The target is ribosome-binding factor A from an unclassified Candidatus Omnitrophota bacterium.

Target sequence: MQGKRIERVATLVKHELGEALTKRLRDPRIGFVTVTEVKLSDDLKYAQVFYSVLGTDEEKQNTAKGLKKARGFLQHELAIALKLRLTPHLTFVLDSSLDQGMKIDRILKSIHEENTVEKQCLIP

Starting nanobody binder, numbered sequentially along the chain: QVQLQESGGGLVQAGGSLRLSCTASGRTFSIFEQGWFRQAPGKDREFVAAIIVRGGITDNAGSVKGRFTISRDNAKNTVYLQMNSLKPEDTAVYYCAAEENPENLYEEDYEYWGQGTQVTVSS

Predicted complex (target, then binder):
Amino acid sequence: MQGKRIERVATLVKHELGEALTKRLRDPRIGFVTVTEVKLSDDLKYAQVFYSVLGTDEEKQNTAKGLKKARGFLQHELAIALKLRLTPHLTFVLDSSLDQGMKIDRILKSIHEENTVEKQCLIP
Amino acid sequence: QVQLQESGGGLVQAGGSLRLSCTASGRTFSIFEQGWFRQAPGKDREFVAAIIVRGGITDNAGSVKGRFTISRDNAKNTVYLQMNSLKPEDTAVYYCAAEENPENLYEEDYEYWGQGTQVTVSS
């Protein structure tokens, strides 16, 4: 199989978003955030940005709010960095696998009919 | 327009090393990604390695991972392919390629190509 440019572009997006979050974005709601994975659509119009947050549930909620407010800024930074004609629309998804012990935790939550405060994320 | 010139090919014994160079000229500021491909006699051209100019993101084909390293000297507009632990199966014409458009998703559809340089690995 030949190499895939879209995978390399996704890696670049991950790195550029990490740089923007740490060096250029100044939003006190955004805690210690790490971009863990980026999934790009085949046409580059959409990007799912998986992230983790070191901290409490309150810090995770504040970070999610900060990222939603910063979406336009991050999309603009990405367009400049990648010289793209069309900037991917960013969707931020909390990556709980580093904080919560992985697939087992998700299975236990699904068995309990998801009546808890936590909500299951849709995976595209 | 971008022009690419490969150099550094030749004959080398198995287990040996060789470094290929690819110098870009012309509108080099527009290059997003450069890559190396190879084509052995009777085979299709195959991907070897790529580097995104911004950020230096690299990728290698599985068959050469751990043995070949792509790198770039931005000041010289030159991409290198360091080939170590060479095997007779690495014998091929090696092509340098460049792409300006990150939205071009097809790997073998690079816009600019060099003329190729022969690498022959003897047992």

All structures and binding effects here are computed and still need experimental testing.

## Candidate 1

The binder receives I52E, I57T and E107Q. I52 packs against target R8 and L12, I57 meets target T11, L12 and H15, and E107 grazes target R5. Together, the edits are a large predicted setback. No reliable pose emerges, possibly because polar side chains cover target L12 poorly.

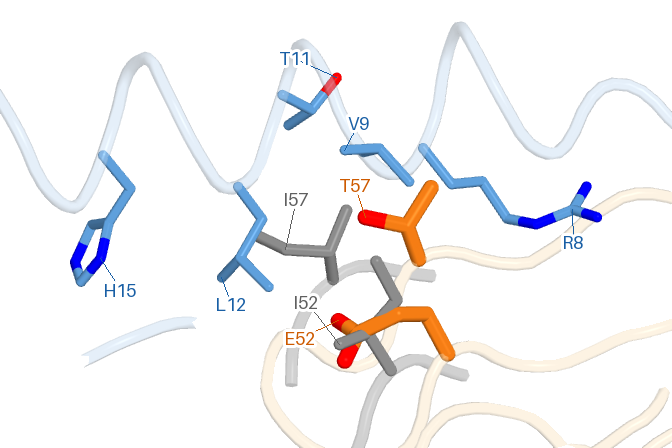
I57T and I52E near target R8, T11, L12 and H15, with old side chains gray, new ones orange and target residues blue. The close-ups each come from a single predicted structure, whose polar contacts are dashed; a bond that most other predictions lack is treated as absent in the text.

## Candidate 2

The edits are A50D, R54L, N104W and Y110T. A50 contacts target R8, while R54 salt-bridges target E16 and touches target A81. N104's backbone hydrogen-bonds to target R5, and Y110 brushes target R5 and R8. This binder is predicted to stick far less well than the parent. Its placement is uncertain, and losing the salt bridge may contribute.

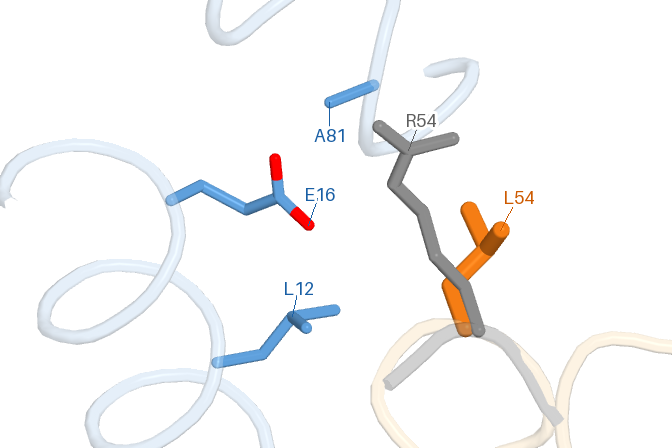
R54L overlaid on the parent's pose, beside target L12, E16 and A81.

## Candidate 3

Here E33D joins N104S and E107R. E33 salt-bridges target R5 and R8, N104's backbone bonds to target R5, and E107 grazes that same arginine. The prediction flags a large affinity loss. No pose is dependable, though the shorter aspartate might struggle to reach both arginines.

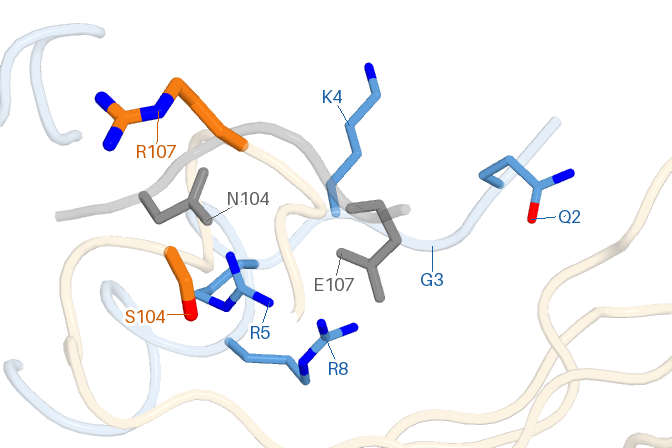
E107R and N104S overlaid on the parent's pose, near target K4, R5 and R8.

## Candidate 4

The single edit E103R replaces a CDR3 glutamate lying against target L44 and L84. Modelled in complex, the variant appears to bind more strongly and becomes the parent. R103 lightly touches target D42 and D43, so a positive charge probably suits this acidic loop. Binder L105 gains target L40, although I57 loses target H15 and D59 approaches the like-charged target E7.

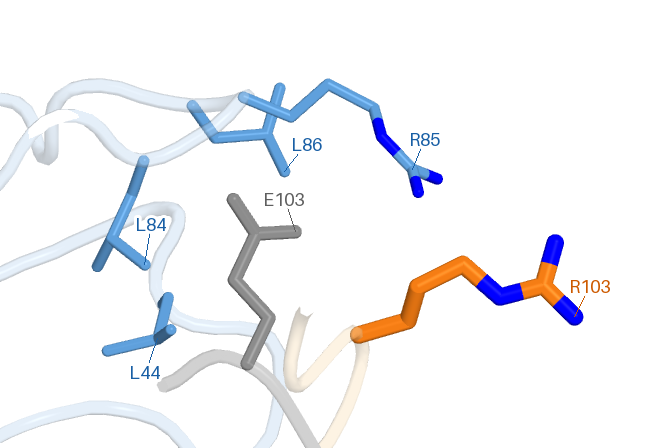
E103R with target L44, L84, R85 and L86.

## Candidate 5

This candidate combines E33D, G55L, R103N and E107R. E33 pairs with target arginines, G55 has no steady contact, and R103 skims target D42 and D43. In this parent, E107 lies along target G3 to R5, hydrogen-bonds to that backbone and salt-bridges target R8. The variant should bind far less avidly. It lacks a credible pose, perhaps because several charge pairings are disturbed at once.

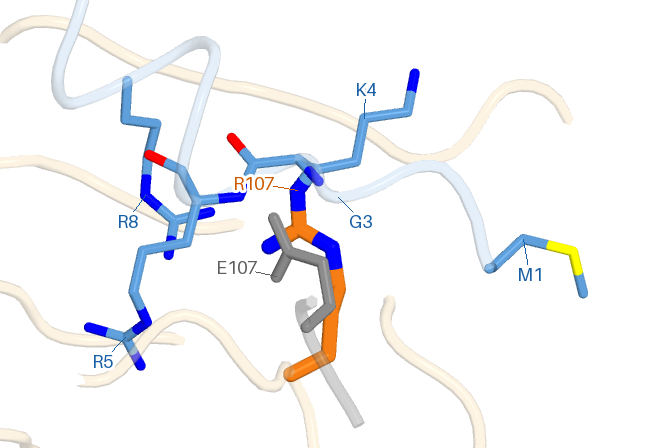
E107R with target G3, K4, R5 and R8.

## Candidate 6

The edits are F29S, P102A and E107R. F29 makes no lasting contact, P102 rests on target R5 and L84, and E107 holds the bonds just described. With these edits, the modelled complex strengthens, and all three carry forward.

S29's backbone hydrogen-bonds to target K83. A102 packs against target V9 and L82 and forms a backbone-to-backbone hydrogen bond with the latter. Binder N101 gains target R5 and K83, L105 loses target R5, and D59 leaves target E7. R107 only grazes target Q2, so the E107 bonds appear dispensable. Alanine has the backbone NH that proline lacks, a plausible but unisolated source of the gain.

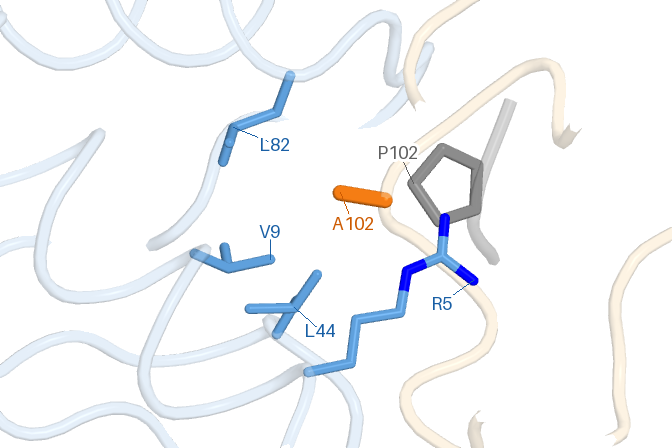
P102A with target R5, V9, L44 and L82, the old binder overlaid on the new pose.

## Candidate 7

The binder takes F32Y, R54T, A102M and R103M. F32 covers target V9, L12 and L82, and R54 salt-bridges target E16. A102 adjoins target V9 and L82, while R103 brushes target L44 and L84. The set is a major computed setback. No trustworthy pose results. Added bulk may crowd the hydrophobic patch, and two positive charges also disappear.

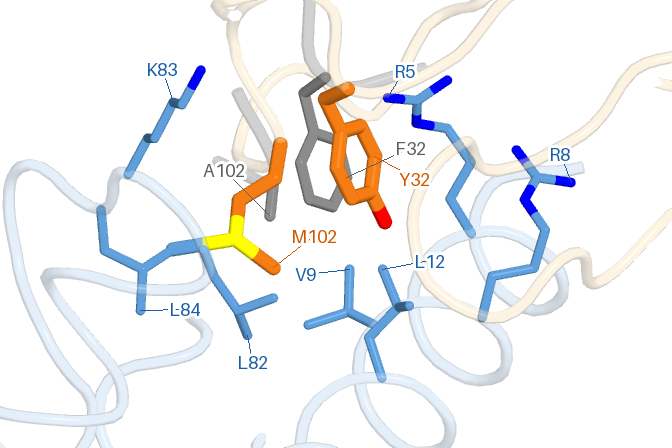
A102M and F32Y with target V9, L12, L82 and L84.

## Candidate 8

The edits are E33D, I57V, N101G and R107Q. E33 bridges target R5 and R8, and I57 contacts target R8, T11 and L12. N101 bonds through its backbone to target R5 and leans on target K83 and L84, while R107 grazes target Q2. This binder is expected to hold far less tightly than the parent.

V57 retains its partners and Q107 stays peripheral. D33 pairs only with target R5, and G101 has no steady contact, making these two the likelier causes.

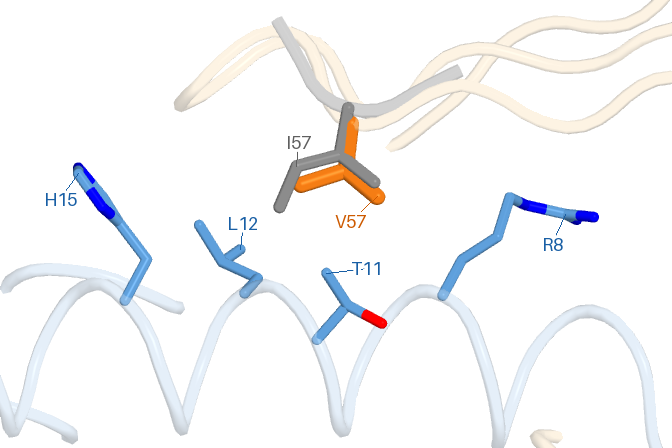
I57V with target R8, T11, L12 and H15.

## Candidate 9

S30N, F32I and I57Q enter together. S30 skims target K83, F32 covers target V9, L12 and L82, and I57 meets target R8, T11 and L12. A steep affinity loss is predicted. The binder has no well-defined placement, possibly because both edits around target L12 compromise hydrophobic packing.

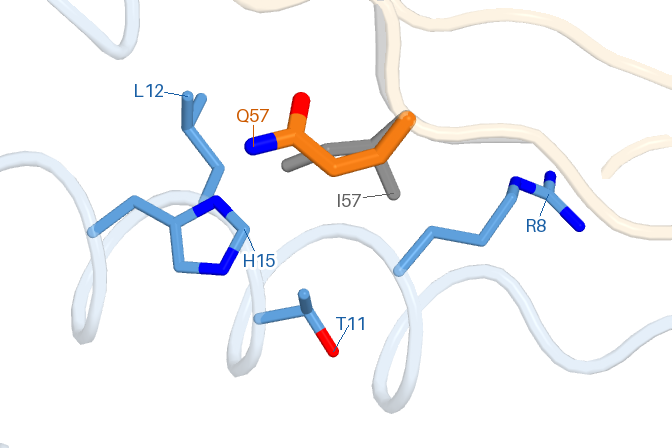
I57Q overlaid on the parent's pose, beside target R8, T11 and L12.

## Candidate 10

I52P alone changes a CDR2 residue packed against target R8, V9 and L12. The variant appears a far weaker binder in the model, with no reliable pose. Proline probably both reduces coverage of the target helix and distorts the binder strand leading into the loop.

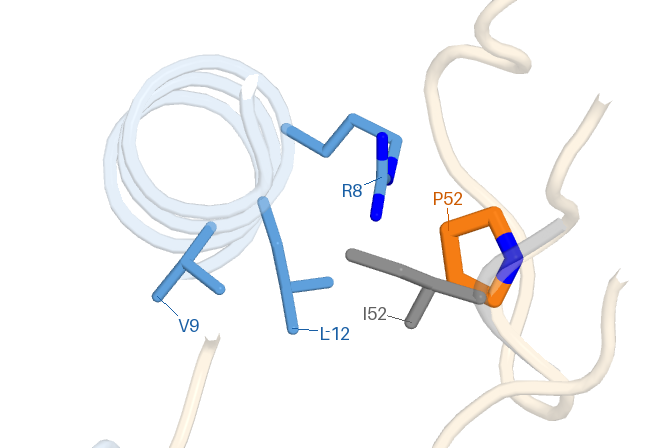
I52P overlaid on the parent's pose, beside target R8, V9 and L12.

## Candidate 11

CDR3 receives E99D, L105G, Y106E and Y110D. E99 contacts target R5, and L105 packs against target I6, V9, D42 and L44. Y106 has no steady partner, and Y110 brushes target R8. This binder should bind more avidly than the parent, and it replaces it.

D99 hydrogen-bonds to the backbone of target M1. Binder E33 and F37 also gain target M1, and F37 adds target Q2, while I52 loses target V9. G105 and D110 make no stable contact, and E106 skirts target K83 to L86. Better seating of the target's N-terminus and added negative charge near a basic surface may outweigh the lost leucine packing.

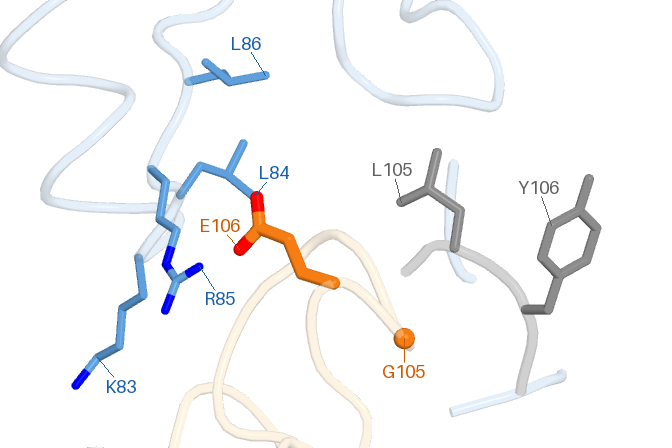
L105G and Y106E with target K83 to L86, the old binder overlaid on the new pose.

## Candidate 12

The edits are E33W, A50M and N101Q. E33 touches target M1 and salt-bridges target R8, A50 also abuts that arginine, and N101 rests on target K83 and L84. The computed complex weakens sharply and has no convincing pose. Larger residues may crowd target R8 while removing one of its acidic partners.

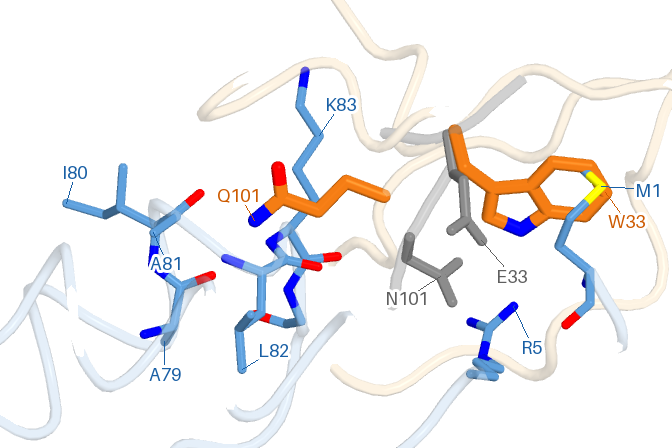
N101Q and E33W overlaid on the parent's pose, near target M1, R5, K83 and L84.

## Candidate 13

D99E, A102P, R103E and E106Y restore four starting residues. D99, A102 and R103 hydrogen-bond to the backbone of target M1, L82 and D43, respectively, and E106 skirts target K83 to L86. The combination is a large predicted setback, leaving the pose unresolved. Proline cannot donate a backbone hydrogen bond, and E103 may be repelled by the target's acidic loop.

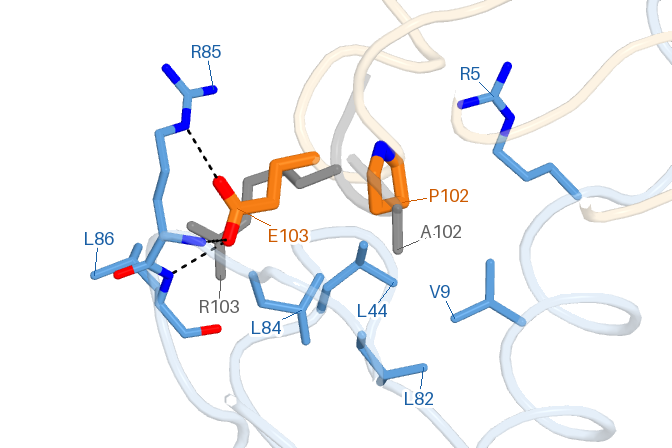
R103E and A102P with target R5, V9, L44, L82 and L84.

## Candidate 14

This candidate carries D59V, D99N and R107K. D59 salt-bridges target K4 and R8 and bonds to the backbone of the former. D99 bonds to target M1, while R107 has no steady contact. The binder is predicted to stick far less well, and no firm pose emerges. Removing two acids from a basic interface is a plausible cause.

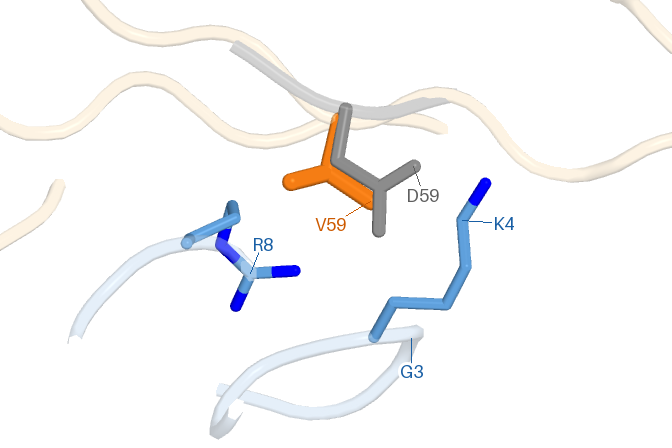
D59V overlaid on the parent's pose, beside target G3, K4 and R8.

## Candidate 15

The edits are S30E, D99E and N104R. S30 grazes target K83, D99 bonds to the backbone of target M1, and N104 brushes target M1 and R5. The prediction points to lower affinity. E30 stays marginal, E99 keeps the bond and adds packing, and binder I52 regains target V9. R104, however, sits close to target R5, suggesting charge repulsion.

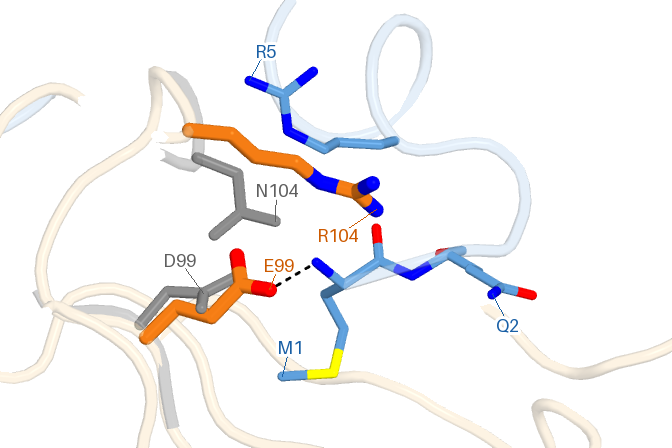
D99E and N104R with target M1, Q2 and R5.

## Candidate 16

The binder receives I57L, D59G, D99S and E106N. I57 contacts target R8, T11 and L12, and D59 pairs with target K4 and R8. D99 bonds to target M1, and E106 borders target K83 to L86. The variant is modelled as a much weaker binder, without a dependable pose. Losing three acids probably erodes charge complementarity, though the new shape at position 57 may also matter.

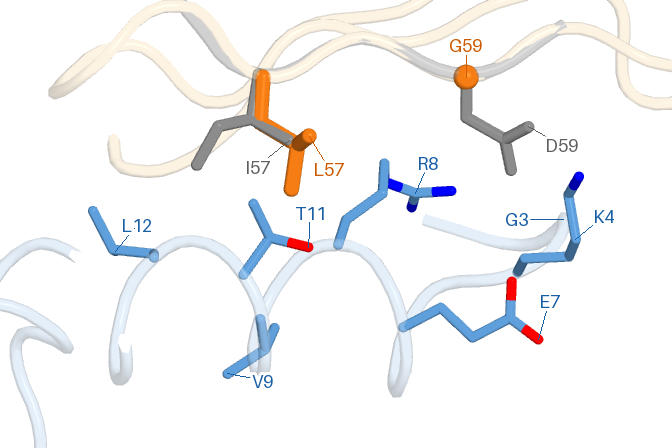
I57L and D59G overlaid on the parent's pose, near target K4, R8, T11 and L12.

## What the predictions favor

Candidate 11 is the best design, with a confidently modelled interface and far stronger predicted binding than the start. It carries F29S, E99D, P102A, E103R, L105G, Y106E, E107R and Y110D.

Final sequence: QVQLQESGGGLVQAGGSLRLSCTASGRTSSIFEQGWFRQAPGKDREFVAAIIVRGGITDNAGSVKGRFTISRDNAKNTVYLQMNSLKPEDTAVYYCAADENARNGEREDDEYWGQGTQVTVSS

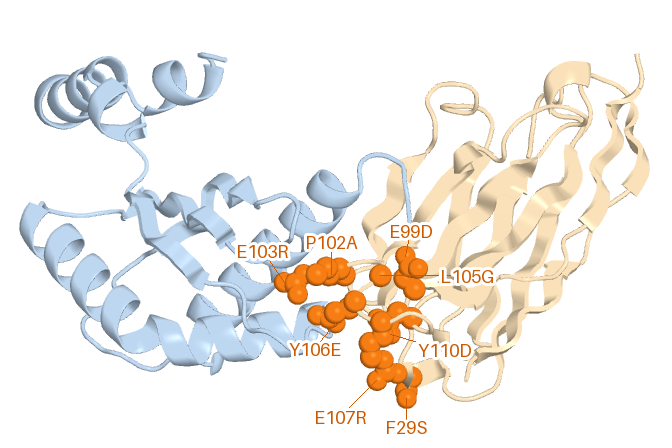
The final complex, with the target pale blue, the binder pale orange and side chains that differ from the start as orange spheres.

The predictions favor a hydrophobic center, with binder F32, I52 and I57 around target L12, and a small A50 beside target R8. Charges should be matched locally: acidic E33 and D59 face target R8 and K4, R54 pairs with target E16, and R103 reaches target D43.

At the edges, binder F37, F47 and D99 hold the target's N-terminus. S29, N101 and A102 engage target L82 to L84, where position 102 appears to suit a small residue with a free backbone NH.

The models disfavor proline at binder position 52 and suggest avoiding shorter or uncharged residues at 33 and 59, polar replacements around target L12, bulk beside target R8, and positive charge at 104 near target R5. Only E103R and I52P are tested alone, so the other preferences are inferred from contacts and grouped edits.